Client: Which surface of the target, an integrase DNA-binding domain-containing protein from Pseudomonadota, does this 93-residue minibinder cover?

Target: MPIDMQCRTAKPKEKFYRLNDFNGLYLEVKPNGKKAWRYRFTLNGKSSMFALGEYPTVELAEARERCEQARKQVADGVSPTQARQLDKIRKVNDASNTFELIAKE

Starting binder: MDKMDRAIELAEEKLGEPVENAFEIEDEKYGKFYGLVAIIEEDEEEEGKQKIRYIFIDKNFKIKDIKELTFDKPPTEDELEEILEKELEKALQ

Structure prediction before any mutation:
Amino acid sequence: MPIDMQCRTAKPKEKFYRLNDFNGLYLEVKPNGKKAWRYRFTLNGKSSMFALGEYPTVELAEARERCEQARKQVADGVSPTQARQLDKIRKVNDASNTFELIAKE
Amino acid sequence: MDKMDRAIELAEEKLGEPVENAFEIEDEKYGKFYGLVAIIEEDEEEEGKQKIRYIFIDKNFKIKDIKELTFDKPPTEDELEEILEKELEKALQ
């Protein structure tokens, strides 16, 4: 059975569980039936889980591509989780500045 | 299986929740510990309240402490690590 078939047919259980792919990619299956792609990485002695989207909106091939992009960040010494958080902060600041300028004009 | 993976598995088994962060913490007196964090409650809105449960596991894979913390907004990874370092010091007293 291909790995994609396993993702589609996975059933929720009483506790969460994971279906392993490779390179640190997992499909996490929650008791409520949500299926989330996660990438586990280690950087500077810390282990973190980076969210890559939800199945089936994000299918296996796309999840692998997103995982590869996150792996490249880690290889460059950049935490994908921190980069995402910094990007959120930058977007909030840009929106606030733009809105305030428009309101004064 | 490396030691961080063993610590994560033990923590997930004990906590019943996925481990979101895991840190190696070196104590000058008692040596290496693993600090493992799971999110157990969070608001639907981004940057809202978050409740975590954390667990300390020593180099022999013995559980040393399990506690909960609630934050008005999610801490950064660096903030979380600093908090756990302080909590470990308290747990070892």
């Amino acid at each position: 059975m291909p790995i994609d078939m396993q993702c589609r047919t996975a059933k929720p259980k009483e506790k969460f569980y994971r279906l392993n792919d490779f390179n640190g990619l997992y499909l996490e299956v929650k008791p409520n039936g949500k299926k989330a792609w996660r990438y586990r990485f280690t950087l500077n002695g810390k282990s973190s889980m980076f969210a890559l989207g939800e199945y089936p909106t994000v299918e296996l091939a796309e999840a692998r591509e997103r995982c590869e992009q996150a792996r490249k960040q880690v290889a460059d010494g950049v935490s994908p989780t921190q980069a995402r958080q910094l990007d959120k902060i930058r977007k909030v600041n840009d929106a606030s500045n733009t809105f305030e300028l428009i309101a004064k004009e | 299986m490396d030691k961080m993976d063993r610590a994560i598995e033990l923590a997930e088994e004990k906590l019943g929740e996925p481990v979101e962060n895991a840190f190696e913490i070196e104590d000058e007196k008692y040596g290496k510990f693993y600090g493992l964090v799971a999110i157990i409650e969070e608001d639907e809105e981004e940057e809202g309240k978050q409740k975590i449960r954390y667990i300390f596991i020593d180099k022999n894979f013995k559980i040393k402490d399990i506690k909960e913390l609630t934050f008005d907004k999610p801490p950064t990874e660096d903030e979380l690590e600093e908090i756990l370092e302080k909590e470990l010091e308290k747990a070892l007293q």

Consultant: It covers a sheet rich in arginine and lysine, pairing its own first strand with a target strand, and reaches onto a neighboring helix. All structures and binding effects here are computed, not measured.

Client: Binder Glu12, in the first helix, rests against target Phe16 and forms a salt bridge with Arg18. What does E12V do?

Consultant: It is expected to hurt badly, and the mutant has no reliable bound position. Valine probably fails because it is too short and lacks the charge to pair with target Arg18.

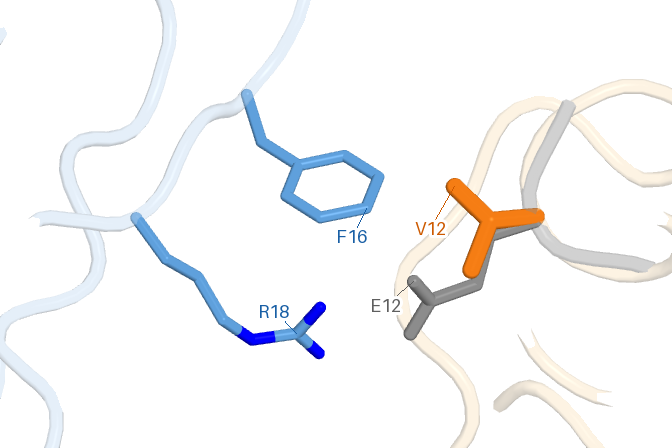
E12V laid onto the earlier pose, with the old side chain gray, the new one orange, and target Phe16 and Arg18 blue. Here and below, any dashes link polar atoms that lie close in one sampled model; the description keeps to bonds found in a majority of the models.

Client: In the second helix, binder Glu77 hydrogen-bonds to target Ser48 and Thr81. What about E77S?

Consultant: Predicted affinity is lower. The serine only grazes target Lys46, apparently too short to reach the old partners. A new hydrogen bond from binder Asn21 to target Ser48 does not compensate.

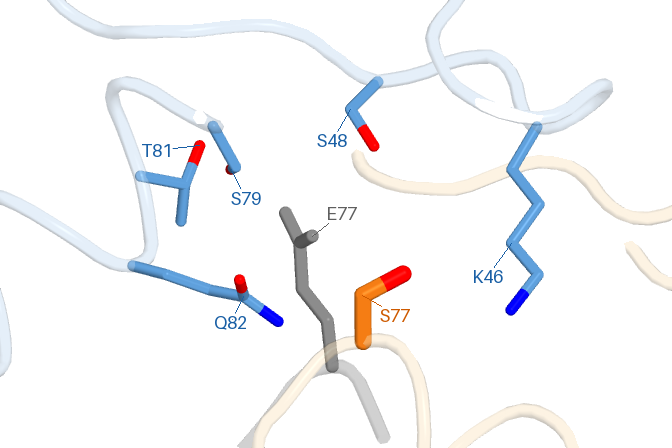
E77S with target Lys46, Ser48, Ser79, Thr81 and Gln82.

Client: How about F23E with E46D? The binder's first-strand Phe23 lies against target Lys46, and its loop residue Glu46 pairs with target Lys88.

Consultant: Together they are predicted to weaken binding. No dependable pose emerges. Losing the aromatic surface against lysine's hydrocarbon stem could matter, as could shortening the loop's acid, but the effects cannot be separated.

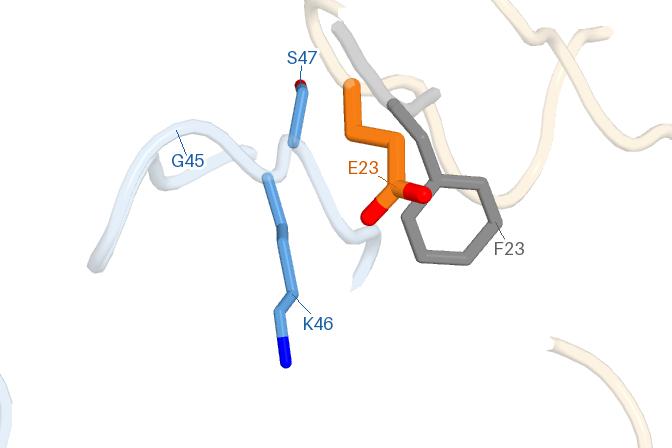
F23E laid onto the earlier pose, with target Gly45, Lys46 and Ser47.

Client: Binder Glu47, in that loop, has no lasting target contact. What happens with E47Y?

Consultant: Predicted affinity is about the same, so the starting design remains our template. Tyrosine leans on target Lys88, but an added contact need not add anything overall.

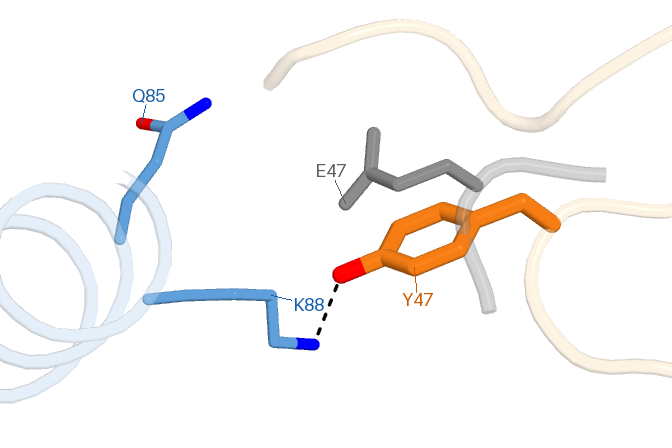
E47Y with target Gln85 and Lys88.

Client: And E12H, replacing the glutamate that meets target Phe16 and Arg18?

Consultant: That is a large predicted loss, and the binder cannot be placed with confidence. Histidine offers a ring but no negative charge. Taken with valine, it suggests that pairing with target Arg18 is important.

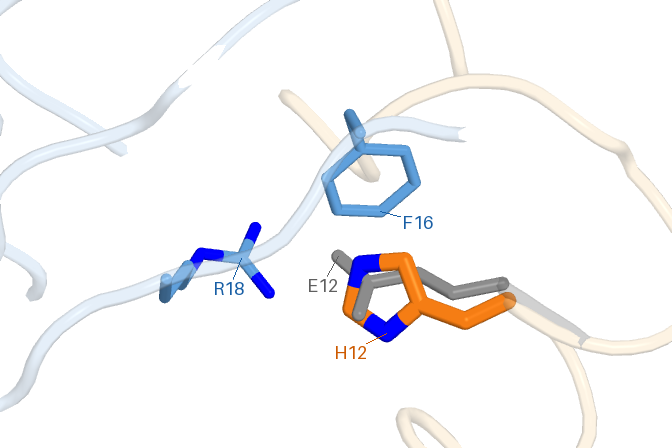
E12H laid onto the earlier pose, with target Phe16 and Arg18.

Client: Binder Ala22, in the first strand, shares a backbone hydrogen bond with target Ser47. How does A22N fare?

Consultant: It is predicted to weaken binding sharply. There is no trustworthy pose to inspect. Asparagine could make the same backbone bond, so perhaps its larger side chain crowds the interface or suits the strand poorly.

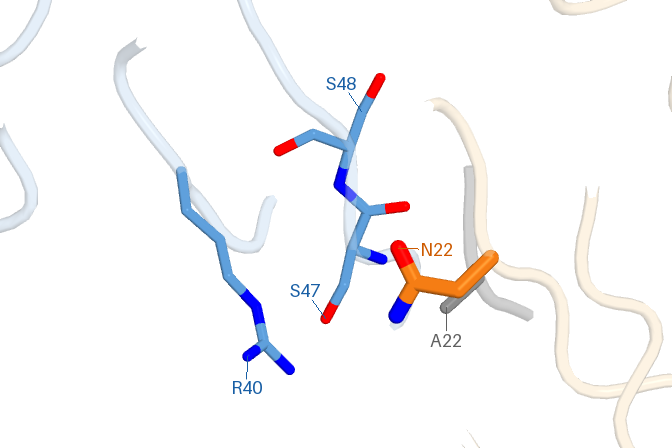
A22N with target Arg40, Ser47 and Ser48.

Client: Binder loop residues Asp72 and Lys73 have no consistent target partners. What about D72N with K73R?

Consultant: The pair gives a large predicted gain and becomes the template. Binder Asn72 hydrogen-bonds to the backbone of target Thr98 and Glu100 and nestles against Phe99, Glu100 and Ile102. Binder Arg73 lies against target Ile89 and Phe99 and bonds to the backbone of Asn97. Engaging the target's C-terminal tail may explain the gain, and removing an acid could ease the approach to target Glu100. Neither mutation can take the credit alone.

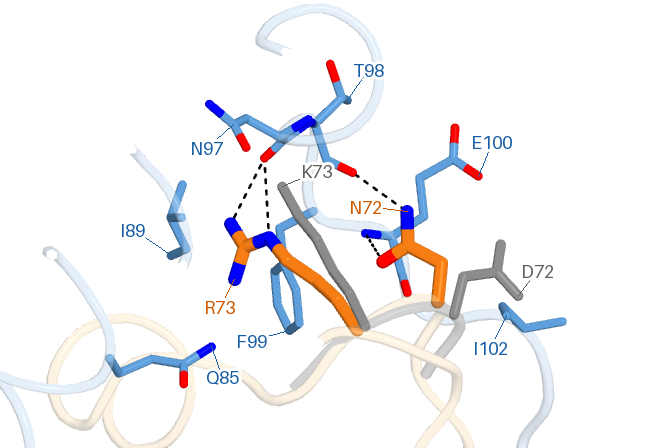
D72N and K73R, with the old binder laid onto the new pose, near target Ile89, Asn97, Thr98, Phe99, Glu100 and Ile102.

Client: In this template, binder Phe71 in the fourth strand touches target Phe99 and Leu101. What does F71R do?

Consultant: It is expected to hurt. Arginine finds no stable partner, the binder shifts, and its contacts with target Lys88 disappear. A charged side chain is probably a poor substitute for a ring on this hydrophobic patch.

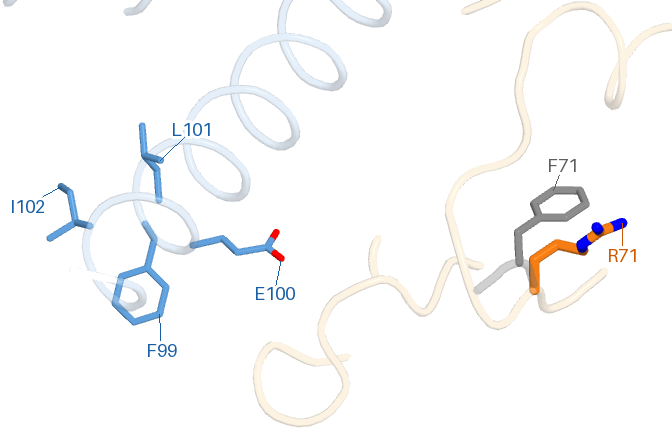
F71R with target Phe99, Glu100, Leu101 and Ile102.

Client: What of T70Y with D78A? Binder Thr70, in the fourth strand, pairs with the backbone of target Ile102 and Ala103. Binder Asp78, in the second helix, forms a salt bridge with target Lys46 and hydrogen-bonds to Gln82.

Consultant: This mutant has lower predicted affinity. Tyrosine keeps the backbone bonds and adds packing against the same residues, while alanine loses touch with the target. The missing aspartate is a plausible cause, though its effect is not isolated.

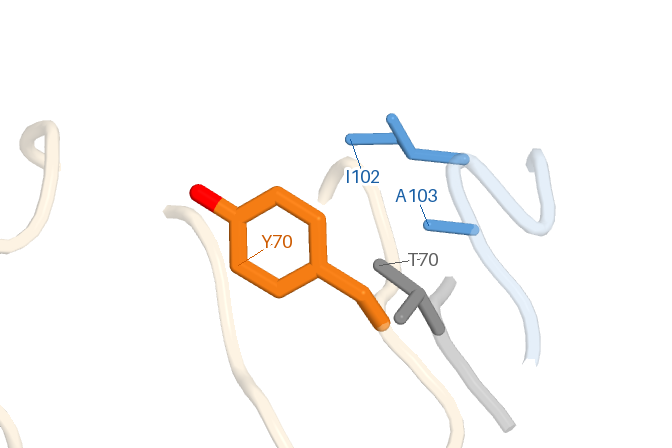
T70Y with target Ile102 and Ala103.

Client: Binder Glu20, in the first strand, makes a salt bridge with target Arg38 and a backbone bond with Met49. And E20D?

Consultant: It is predicted to strengthen binding, and joins D72N and K73R in the template. Aspartate keeps the same interactions, while binder Glu46 lets go of target Lys88. The contacts do not explain the gain.

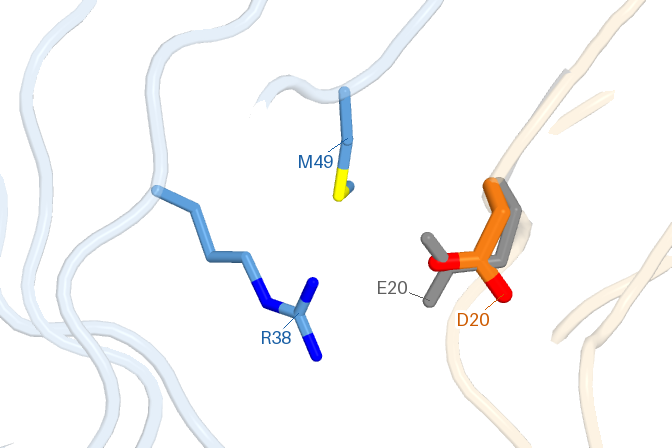
E20D with target Arg38 and Met49.

Client: How do T76A and D78L fare together? Binder loop residue Thr76 sits against target Gln85 and Leu86, while binder Asp78 holds target Lys46 and Gln82.

Consultant: Predicted affinity is far lower. Alanine retains only target Gln85, leucine merely brushes the aspartate's partners, and the pose moves. Binder Arg73 and Glu77 also lose contacts, so the pair seems to loosen the whole patch along the target helix.

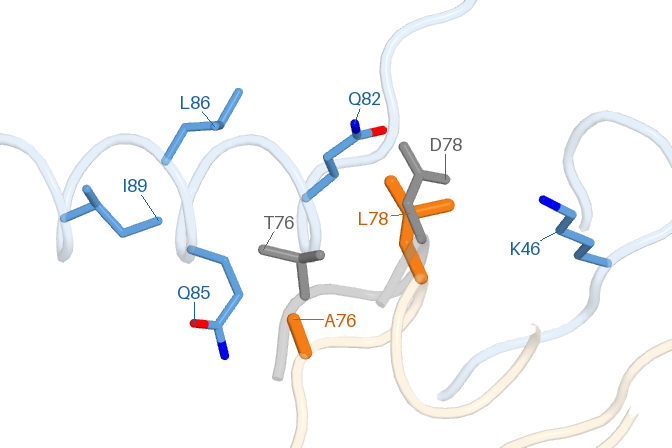
T76A and D78L with target Lys46, Gln82, Gln85, Leu86 and Ile89.

Client: Binder Glu47 now touches target Val92. What does E47K do?

Consultant: No real change in binding is predicted, and the template stays. Lysine makes no persistent contact. Since tyrosine is also tolerated here, this loop position probably contributes little.

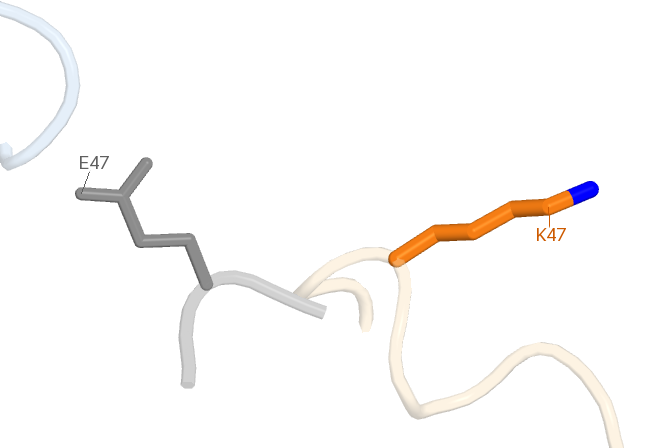
E47K, with the old binder laid onto the new pose and no target residue close enough to draw.

Client: What about M4L with D27H? Binder Met4, in the first helix, skims target Gly45 and Ser47, and binder Asp27, in the first strand, has no regular target partner.

Consultant: They are expected to leave binding much as it is, and are not kept. Leucine settles against target Ser47, histidine stays unengaged, and binder Asp20 loses its salt bridge with target Arg38. These changes may be minor or may cancel.

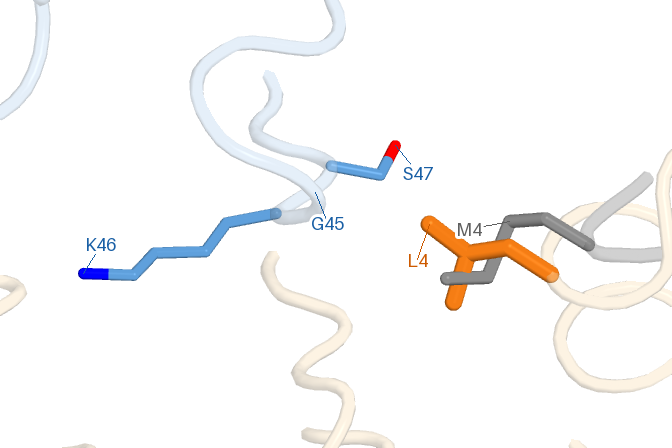
M4L with target Gly45, Lys46 and Ser47.

Client: And D20L with D78S? Binder Asp20 engages target Arg38 and Met49, and binder Asp78 engages target Lys46 and Gln82.

Consultant: The result is a predicted loss. Leucine gives up the salt bridge but keeps the backbone bond and rests on target Met49. Serine scarcely reaches target Gln82 and loses Lys46. Suspicion again falls on removing binder Asp78, although leucine may contribute.

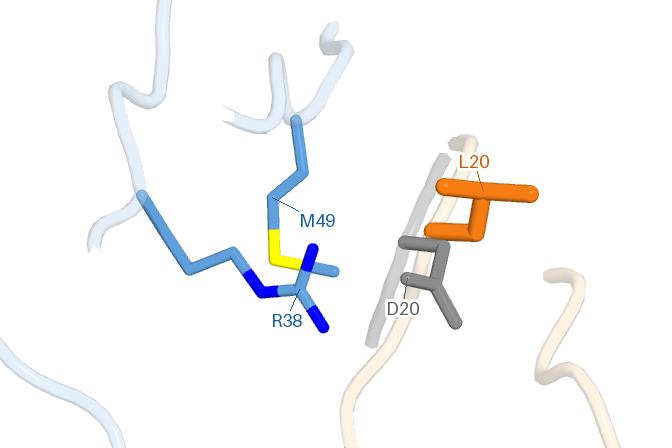
D20L with target Arg38 and Met49.

Client: Binder Glu77 now hydrogen-bonds to target Ser48, Ser79 and Gln82 and lies against Thr81. What does E77S do in this template?

Consultant: Here it is expected to hurt severely. Serine makes only glancing contact with target Lys46 and Gln82, and binder Asn21 again picks up target Ser48. The penalty may be greater than before because glutamate now supports a wider network.

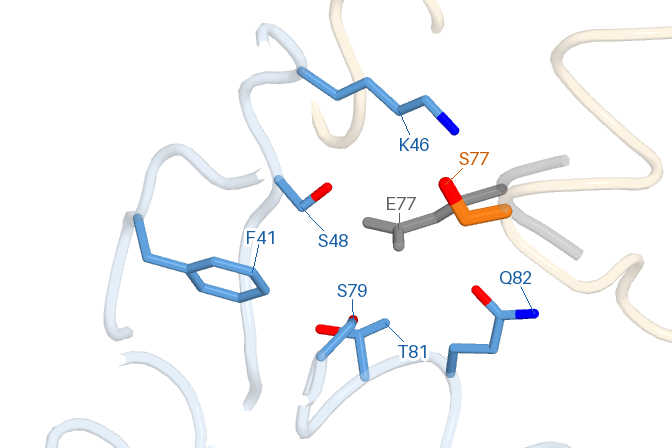
E77S with target Phe41, Lys46, Ser48, Ser79, Thr81 and Gln82.

Client: Binder Glu46 currently has no firm target contact. What about E46L?

Consultant: Predicted affinity hardly moves, so the template stands. Leucine finds no partner either. The salt bridge between binder Asp20 and target Arg38 drops out, again hinting that it is dispensable.

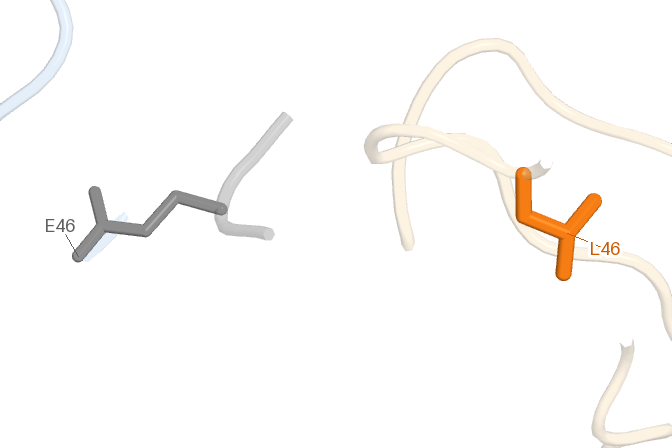
E46L, with the old binder laid onto the new pose and no target residue close enough to draw.

Client: How does D20V fare, given that aspartate's salt bridge with target Arg38 and backbone bond with Met49?

Consultant: It is predicted to be roughly neutral and is not adopted. Valine preserves the backbone bond and lies against target Met49, while binder Asn21 bonds to target Ser48. These contacts, and valine's preference for strands, may offset the lost charge pair.

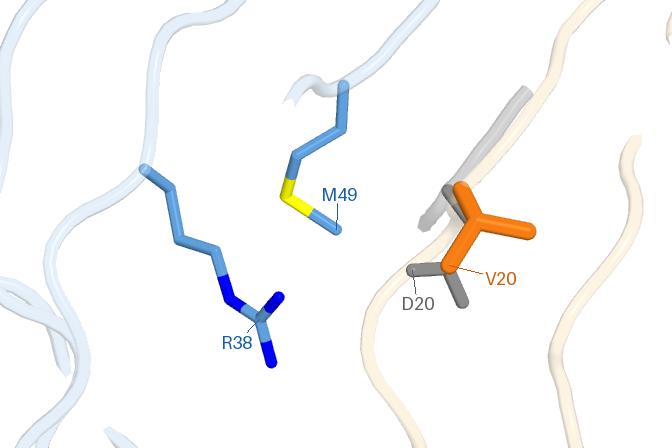
D20V with target Arg38 and Met49.

Client: Which design comes out best overall?

Consultant: The template carrying E20D, D72N and K73R, with a confidently modelled interface and far higher predicted affinity than the start. In its model, binder Arg73 still meets target Ile89, but the tail contacts are not among the steady ones, so that explanation remains tentative.

Final binder: MDKMDRAIELAEEKLGEPVDNAFEIEDEKYGKFYGLVAIIEEDEEEEGKQKIRYIFIDKNFKIKDIKELTFNRPPTEDELEEILEKELEKALQ

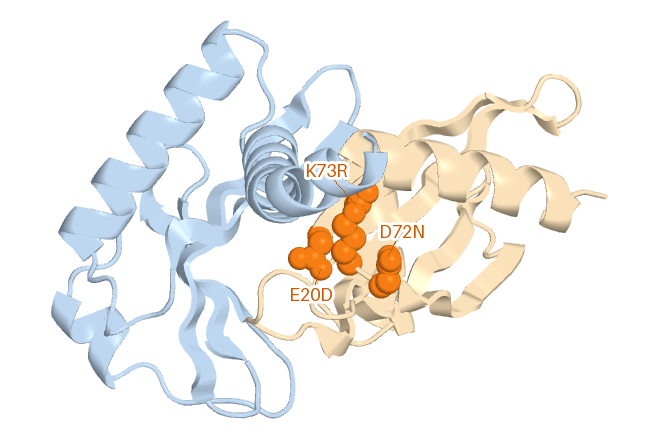
The final complex, with the target pale blue, the binder pale orange, and side chains that differ from the start as orange spheres.

Client: What does this target want from a binder?

Consultant: The predictions favor acids facing its basic sheet, alongside backbone pairing between strands. On the binder, that means glutamate at 12 for target Arg18, a small alanine at 22, and a compact aspartate or valine at 20, where charge seems optional. Binder Phe23 and Asp78 look worth keeping beside target Lys46, though the evidence comes only from paired mutations.

Toward the target helix, they favor the long polar reach of binder Glu77, Asn72 together with Arg73, and probably Thr76 and a hydrophobic ring at 71. They argue against removing the charge at 12, enlarging 22 to asparagine, shortening 77 to serine or putting arginine at 71. Binder loop positions 46 and 47 appear to offer little to gain.